# Side-chain swaps in a nanobody against a HigA antidote protein

The nanobody covers a largely hydrophobic surface on its target, a bacterial HigA family addiction module antidote protein. Phenylalanines from helices and a connecting loop dominate this patch, alongside a methionine, a glutamate and exposed backbone groups.

Target sequence: MMRNQMRPIHPGEILREEFVVPFGMSGNALARALHVPANRINAILNESRNLTADTALRLARFFGTTPEFWMNLQKTYELRLAEVSTGVVIQRSIKPNQPGLASPDRSSSPKRSKKVA

Starting nanobody: QVQLVESGGGSVQAGGSLRLSCAASGNTSGMLLMGWFRQGPGKEREGVASITRPNGFTYYTDSVKGRFTISQDNAKNTIYLQMNSLKPEDTAMYFCAGLELLKLGPGSYELEHYWGRGTQVTVSS

A model of the two together, with the target as the first chain:
């Protein structure tokens, strides 16, 4: 697949494959260390539950990351998932406010926008 | 850029003890987690024990709980594995492992895993 790094990567995959599995941790042990119910952590590790800000704060405290590290993973996952599922439909059905310049270059006064037309 | 060097392996009788050391060198400032895994003859490798660097939280796989103790000496950048009440099934090559978080820029991160060359532990009956 030409764009395999664009697949949605759930934060649970990172937590499982980079932190938990290589060091032989269990989801139950991690949940106890984070002071949360085991089903919260196990669901994140199984990629069936979103990683919330509360969980990000606990993981950051426990592992020594920033909370932003975890929240950025979740944000990127949500955007990529939406792109894969509805991205083509969105691009076909919603026209950019200025064709060819989809990124906002500025908010302009209505006077400037109407002057172009 | 981190190097991990294990030492302390050897042969002991069942019921004996060994203490493994793993010294980390290089820039360890991003090291989040260090630990031990092992691979016995004909077996998949398995995690044994780990310790979080900032706060010293420890985890042990069930088969070693109560017998093994992981600890760290941050002044020496070294972790230890005290192995007591050794059993023949503990026979394995023991590897030190580390996980480092590198910040590449705003919102951009890289995780890197490091391993040592291993130290052999042999427990005879």
């Amino acid at each position: 697949m030409m764009r395999n790094q664009m697949r949605p990567i759930h934060p649970g995959e990172i937590l499982r494959e980079e932190f938990v599995v290589p060091f032989g941790m269990s989801g139950n042990a991690l949940a106890r260390a984070l002071h949360v119910p085991a089903n919260r952590i196990n669901a994140i590790l199984n990629e069936s539950r979103n990683l919330t800000a509360d969980t990000a704060l606990r993981l950051a405290r426990f592992f020594g990351t920033t909370p932003e590290f975890w929240m950025n993973l979740q944000k990127t996952y949500e955007l990529r998932l939406a792109e894969v599922s509805t991205g083509v439909v969105i691009q076909r059905s919603i026209k950019p406010n200025q064709p060819g310049l989809a990124s906002p270059d500025r908010s302009s006064s209505p006077k400037r926008s109407k002057k172009v037309a | 850029q981190v190097q991990l060097v294990e030492s302390g392996g050897g042969s002991v009788q069942a019921g004996g003890s060994l203490r493994l050391s793993c010294a980390a060198s290089g820039n360890t400032s991003g090291m989040l987690l260090m630990g031990w895994f092992r691979q016995g003859p004909g077996k998949e490798r398995e995690g044994v024990a780990s310790i979080t660097r900032p706060n010293g939280f420890t985890y042990y796989t069930d088969s070693v709980k109560g017998r093994f103790t992981i600890s760290q000496d941050n002044a020496k950048n070294t972790i230890y594995l005290q192995m007591n009440s050794l059993k023949p099934e503990d026979t394995a090559m023991y590897f030190c492992a580390g996980l480092e978080l590198l910040k590449l820029g705003p919102g951009s991160y890289e995780l890197e895993h490091y391993w040592g060359r291993g130290t052999q532990v042999t427990v005879s009956s």

The structures here are computed rather than measured, so every effect on binding is a prediction too. Each step modifies the current lead, the best design so far, and nanobody positions are numbered sequentially rather than by an antibody scheme.

## Y59F

Binder Tyr59, in CDR2, lies against target Gly24, Met25 and Ala29 and hydrogen-bonds to the Gly24 backbone. Y59F is predicted to diminish binding and is dropped. The phenylalanine meets target Met25, Ala29, Leu30 and Phe62, but this packing apparently does not make up for the missing hydroxyl.

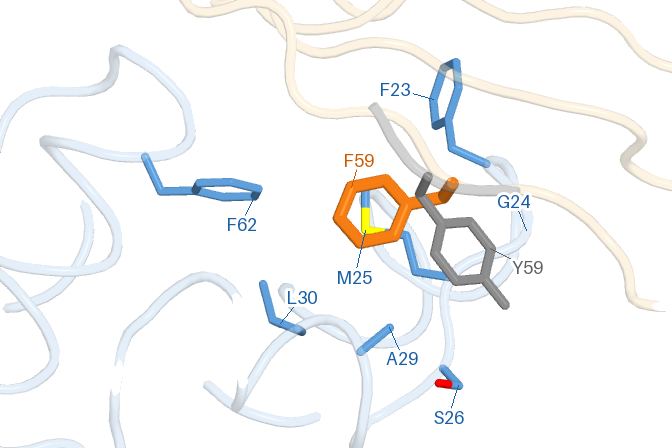
Y59F near target Gly24, Met25 and Ala29, with the old side chain gray, the new one orange and target residues blue. Each close-up shows one of several predicted models, with close polar atoms joined by dashes; only those that persist from model to model count as bonds in the text.

## F57V

Binder Phe57, also in CDR2, rests on target Phe62. F57V is predicted to be harmful, so the starting design stays. Valine still reaches Phe62, and its smaller surface may serve less well in this setting.

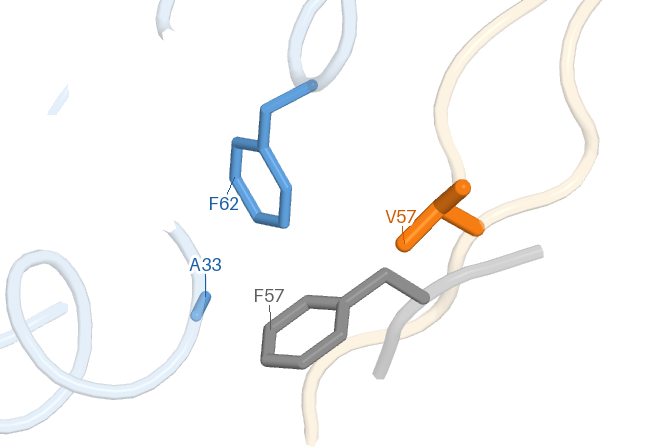
F57V beside target Ala33 and Phe62.

## G35A, L99D and L111K

This step combines G35A, L99D and L111K. Binder Gly35 grazes target Phe23, while in CDR3 Leu99 covers target Phe19 and Phe23, and Leu111 meets target Glu18, Phe19 and Phe69. The set is predicted to diminish binding greatly and is discarded. The variant cannot be placed reliably on the target. Charges facing aromatic rings are a plausible cause, though no single swap can be blamed.

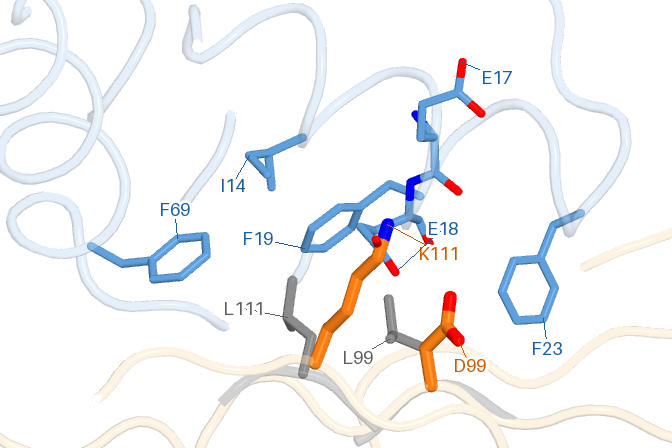
L111K and L99D, overlaid on the earlier pose, near target Glu18, Phe19, Phe23 and Phe69.

## T52F, Y59L and H113V

T52F, Y59L and H113V come together. Binder Thr52 touches target Phe62, binder Tyr59 sits by target Gly24 and Met25, and binder His113 hydrogen-bonds to target Glu18 and leans on Pro22. The combination is predicted to be very harmful and is not kept. No dependable pose emerges, so crowding at position 52 and lost hydrogen bonds are only possible explanations.

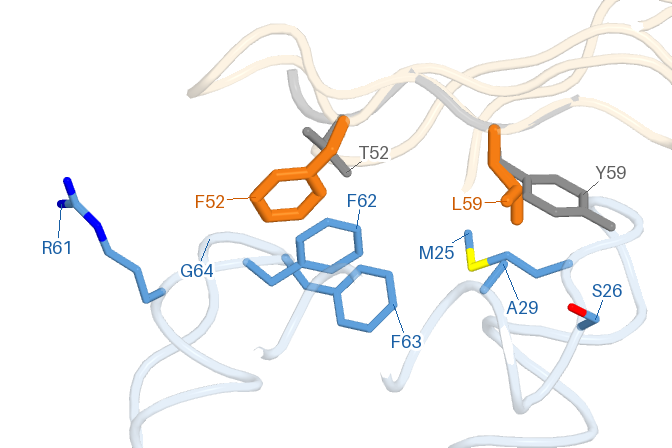
Y59L and T52F, overlaid on the earlier pose, near target Met25, Ala29, Phe62 and Phe63.

## P54V

Binder Pro54, in CDR2, only brushes target Phe63 and Gly64. P54V is predicted to boost binding, and this variant becomes the current lead. Valine settles against Gly64, perhaps because a branched side chain can approach closely where the target has none, or because the loop relaxes without proline.

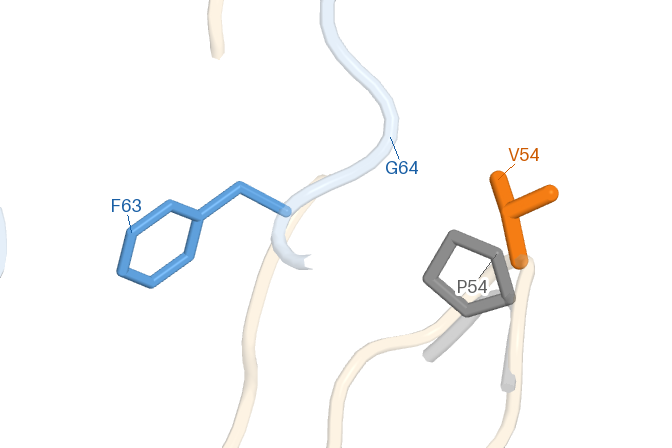
P54V beside target Phe63 and Gly64.

## S50Y

Binder Ser50, in CDR2, sits against target Phe23. S50Y is predicted to diminish binding and is set aside. Tyrosine contacts target Phe19 and Phe23 and hydrogen-bonds to the Phe63 backbone, but the pose shifts and binder Thr52, Tyr59 and Ala97 lose contacts. The ring probably needs more room than this site offers.

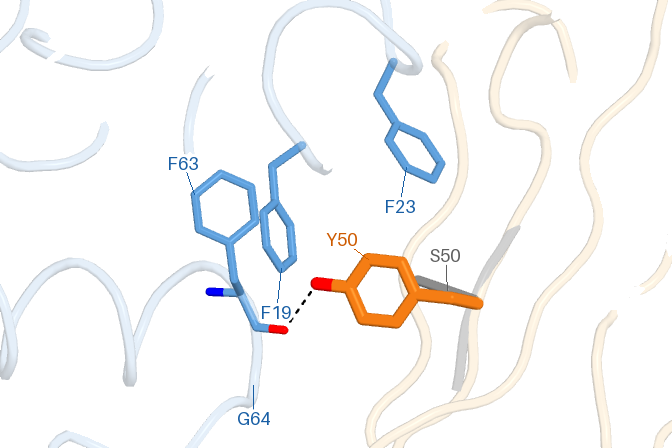
S50Y near target Phe19, Phe23 and Phe63, with the old binder overlaid on the new pose.

## T52V

T52V replaces the hydroxyl of binder Thr52, which touches target Phe62, with a methyl group. The swap is predicted to be harmless but brings no clear gain, and is not adopted. Valine reaches target Phe63 as well as Phe62, while hydrogen bonds to the target backbone at Arg61 and Gly24 disappear. These changes may offset each other.

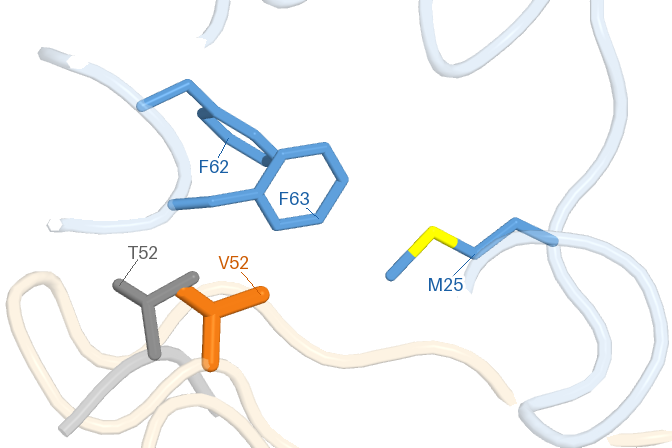
T52V among target Met25, Phe62 and Phe63.

## L33E, G35D and Y59F

This step joins L33E and G35D in CDR1 with Y59F. Binder Leu33 contacts target Phe23 and Met25, binder Gly35 skims Phe23, and binder Tyr59 hydrogen-bonds to target Gly24. Together the swaps are predicted to diminish binding sharply, and none is kept. The nanobody adopts a different pose, with its Glu33 forming a salt bridge to target Arg7 and its Phe59 against target Met6, Arg7, Pro8 and Val84. The original hydrophobic site probably accommodates the carboxylates poorly.

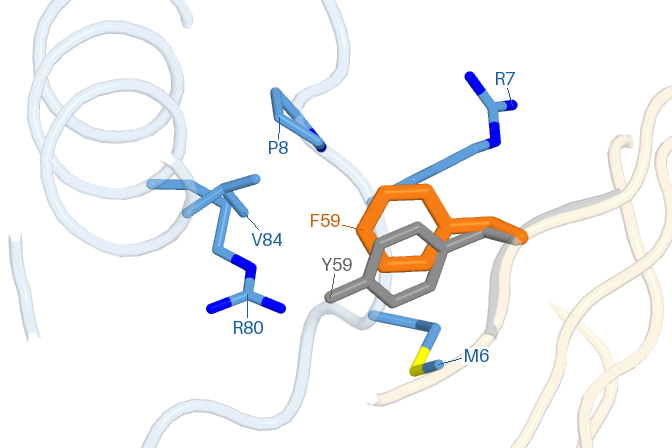
Y59F near target Met6, Arg7, Pro8 and Val84, with the old binder overlaid on the new pose.

## Y109K

Binder Tyr109, in CDR3, lies against target Phe69. Y109K is predicted to be very harmful, so tyrosine stays. Lysine finds no lasting partner on the target, suggesting that a flexible, charged chain cannot replace the aromatic contact.

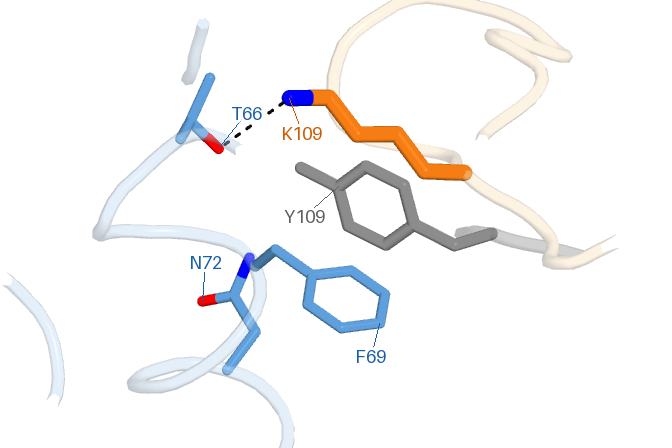
Y109K near target Thr66, Phe69 and Asn72.

## F57V with Val54 present

Binder Phe57 still rests on target Phe62 in the current lead, which carries P54V. Here F57V is predicted to diminish binding greatly and is rejected. Valine keeps the Phe62 contact, but binder Asn55 loses its hydrogen bond to the target Arg61 backbone and binder Ala97 leaves target Phe23. These changes do not clearly explain so large a penalty.

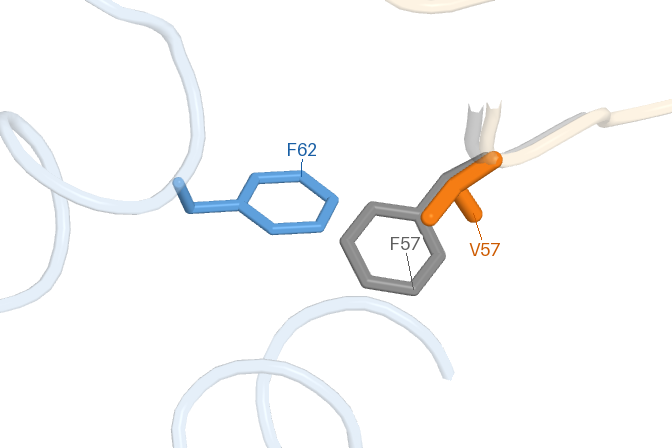
F57V beside target Phe62, with the old binder overlaid on the new pose.

## G98N

Binder Gly98, in CDR3, makes only glancing contact with target Phe23. G98N is predicted to be strongly harmful, and glycine is retained. Asparagine also just grazes Phe23, while neighbouring binder Ala97 loses contact with that ring. The loop may need glycine's small size or backbone freedom.

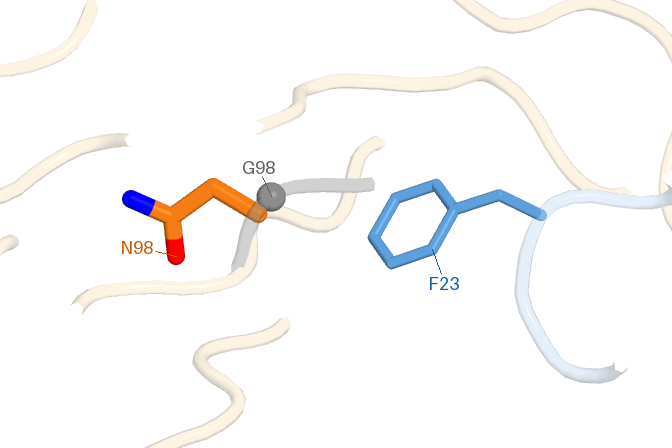
G98N beside target Phe23.

## L33I, T52V and E110K

L33I, T52V and E110K are made together. Binder Leu33 touches target Phe23 and Met25, binder Thr52 touches target Phe62, and binder Glu110 has no stable target contact. The set is predicted to be helpful, and all three swaps enter the current lead.

Ile33 now meets target Phe19, Phe23 and Phe63, Val52 meets target Phe62 and Phe63, and Lys110 remains unengaged. Binder framework residue Phe37 also gains contact with target Pro22 and Phe23. Fuller coverage of the aromatic patch may explain the gain, but no swap can be credited individually, and T52V alone is predicted to be neutral.

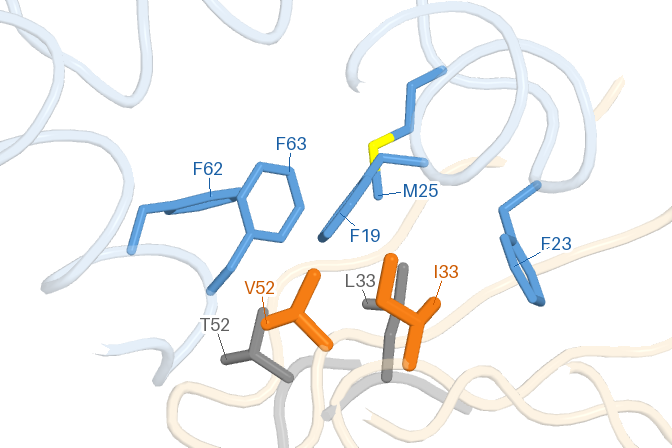
L33I and T52V among target Phe19, Phe23, Met25, Phe62 and Phe63.

## G56S

Binder Gly56, in CDR2, has no persistent contact with the target. G56S is predicted to leave binding about the same and is not carried forward. Serine finds no partner either, which probably accounts for the result.

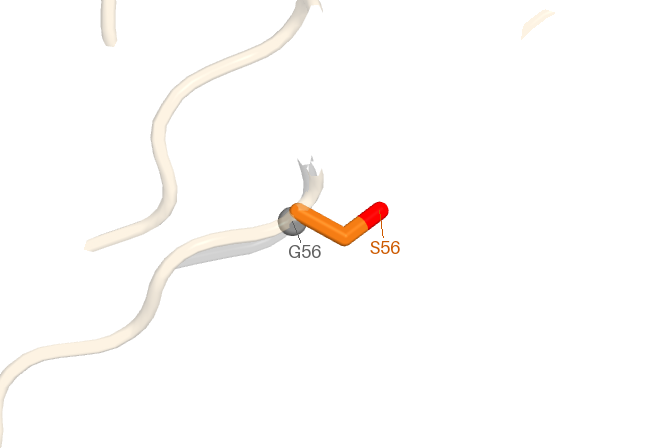
G56S, with no target residue near enough to draw.

## F57V with Ile33, Val52, Val54 and Lys110 present

In the current lead, binder Phe57 touches target Ala33 and Phe62. This time F57V is predicted to boost binding, and it is kept. Valine retains only Phe62, while the backbone of binder Gly107 gains a hydrogen bond to target Asn72. Because the same swap is predicted to be harmful in earlier designs, its value seems to depend on the surrounding sequence. A smaller residue may let the repacked interface settle differently.

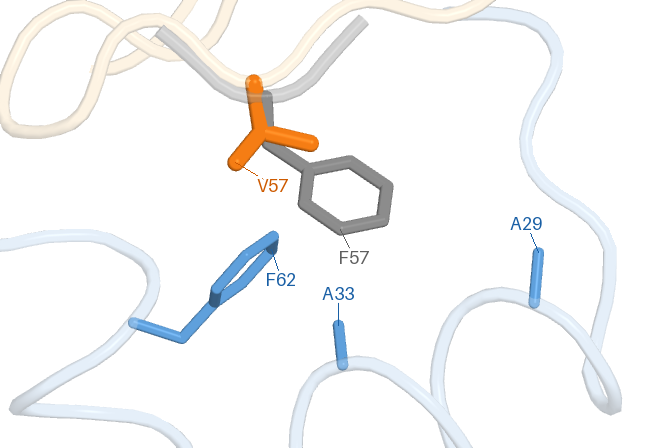
F57V near target Ala29, Ala33 and Phe62.

## G56S with Val57 present

Binder Gly56, now next to Val57, still lacks a steady target partner. G56S is predicted to be harmless, without clear benefit, and the current lead stands. Serine again stays unengaged, apparently outside the interface.

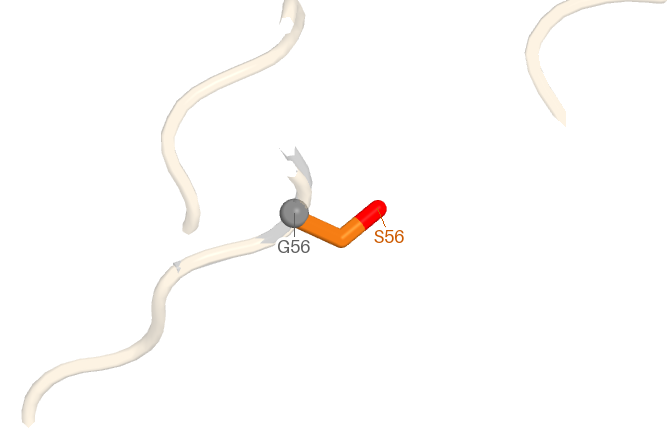
G56S, with no target residue within drawing range.

## P106A

Binder Pro106, in CDR3, makes no sustained contact with the target. P106A is predicted to have little effect on binding and is not adopted. Alanine makes no such contact either, and the proline ring seems dispensable here.

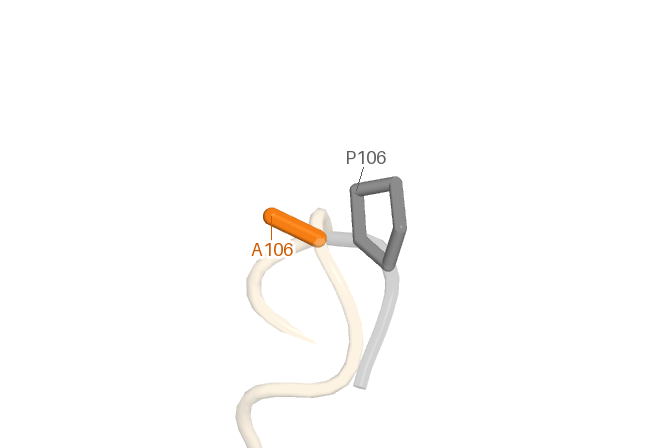
P106A, with no target residue close enough to show.

## What the target asks of a binder

The best design overall carries L33I, T52V, P54V, F57V and E110K. It is predicted to bind far better than the starting nanobody, and its interface is modelled with confidence.

Final sequence: QVQLVESGGGSVQAGGSLRLSCAASGNTSGMLIMGWFRQGPGKEREGVASIVRVNGVTYYTDSVKGRFTISQDNAKNTIYLQMNSLKPEDTAMYFCAGLELLKLGPGSYKLEHYWGRGTQVTVSS

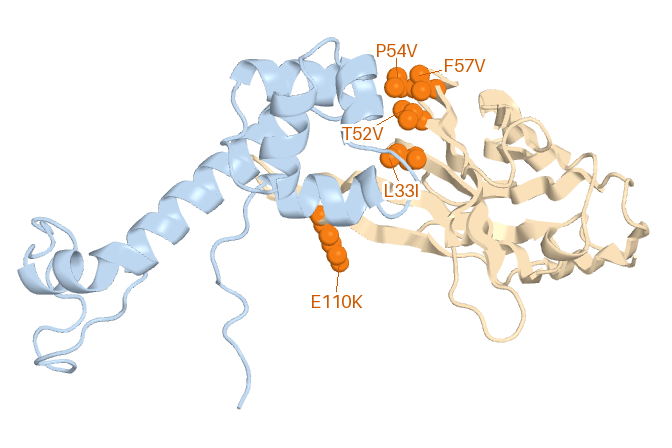
The final complex, with the target pale blue, the binder pale orange and side chains that differ from the start as orange spheres.

The predictions favor hydrophobic cover for the target's phenylalanines. Aliphatic side chains at binder positions 32, 33, 99 and 111 cover target Phe19 and Phe23, while valine at binder position 52 meets target Phe62 and Phe63. Binder Leu101, Leu111 and the aromatic Tyr109 surround target Phe69. Valine is favored at binder position 54, and at 57 only once L33I, T52V and E110K are present.

Around this core, the models retain hydrogen bonds from binder Ser50 and Asn55 to the target backbone, and from binder His113, Tyr109 and Gly107 to target Glu18, Thr66 and Asn72, respectively. They also prefer tyrosine to phenylalanine at binder position 59.

The predictions argue against a bulky residue at binder position 50, asparagine in place of Gly98, and charges facing the aromatic patch, although among those charges only Y109K is tested alone. The small swaps at binder positions 56 and 106 are predicted to be tolerated but to add little.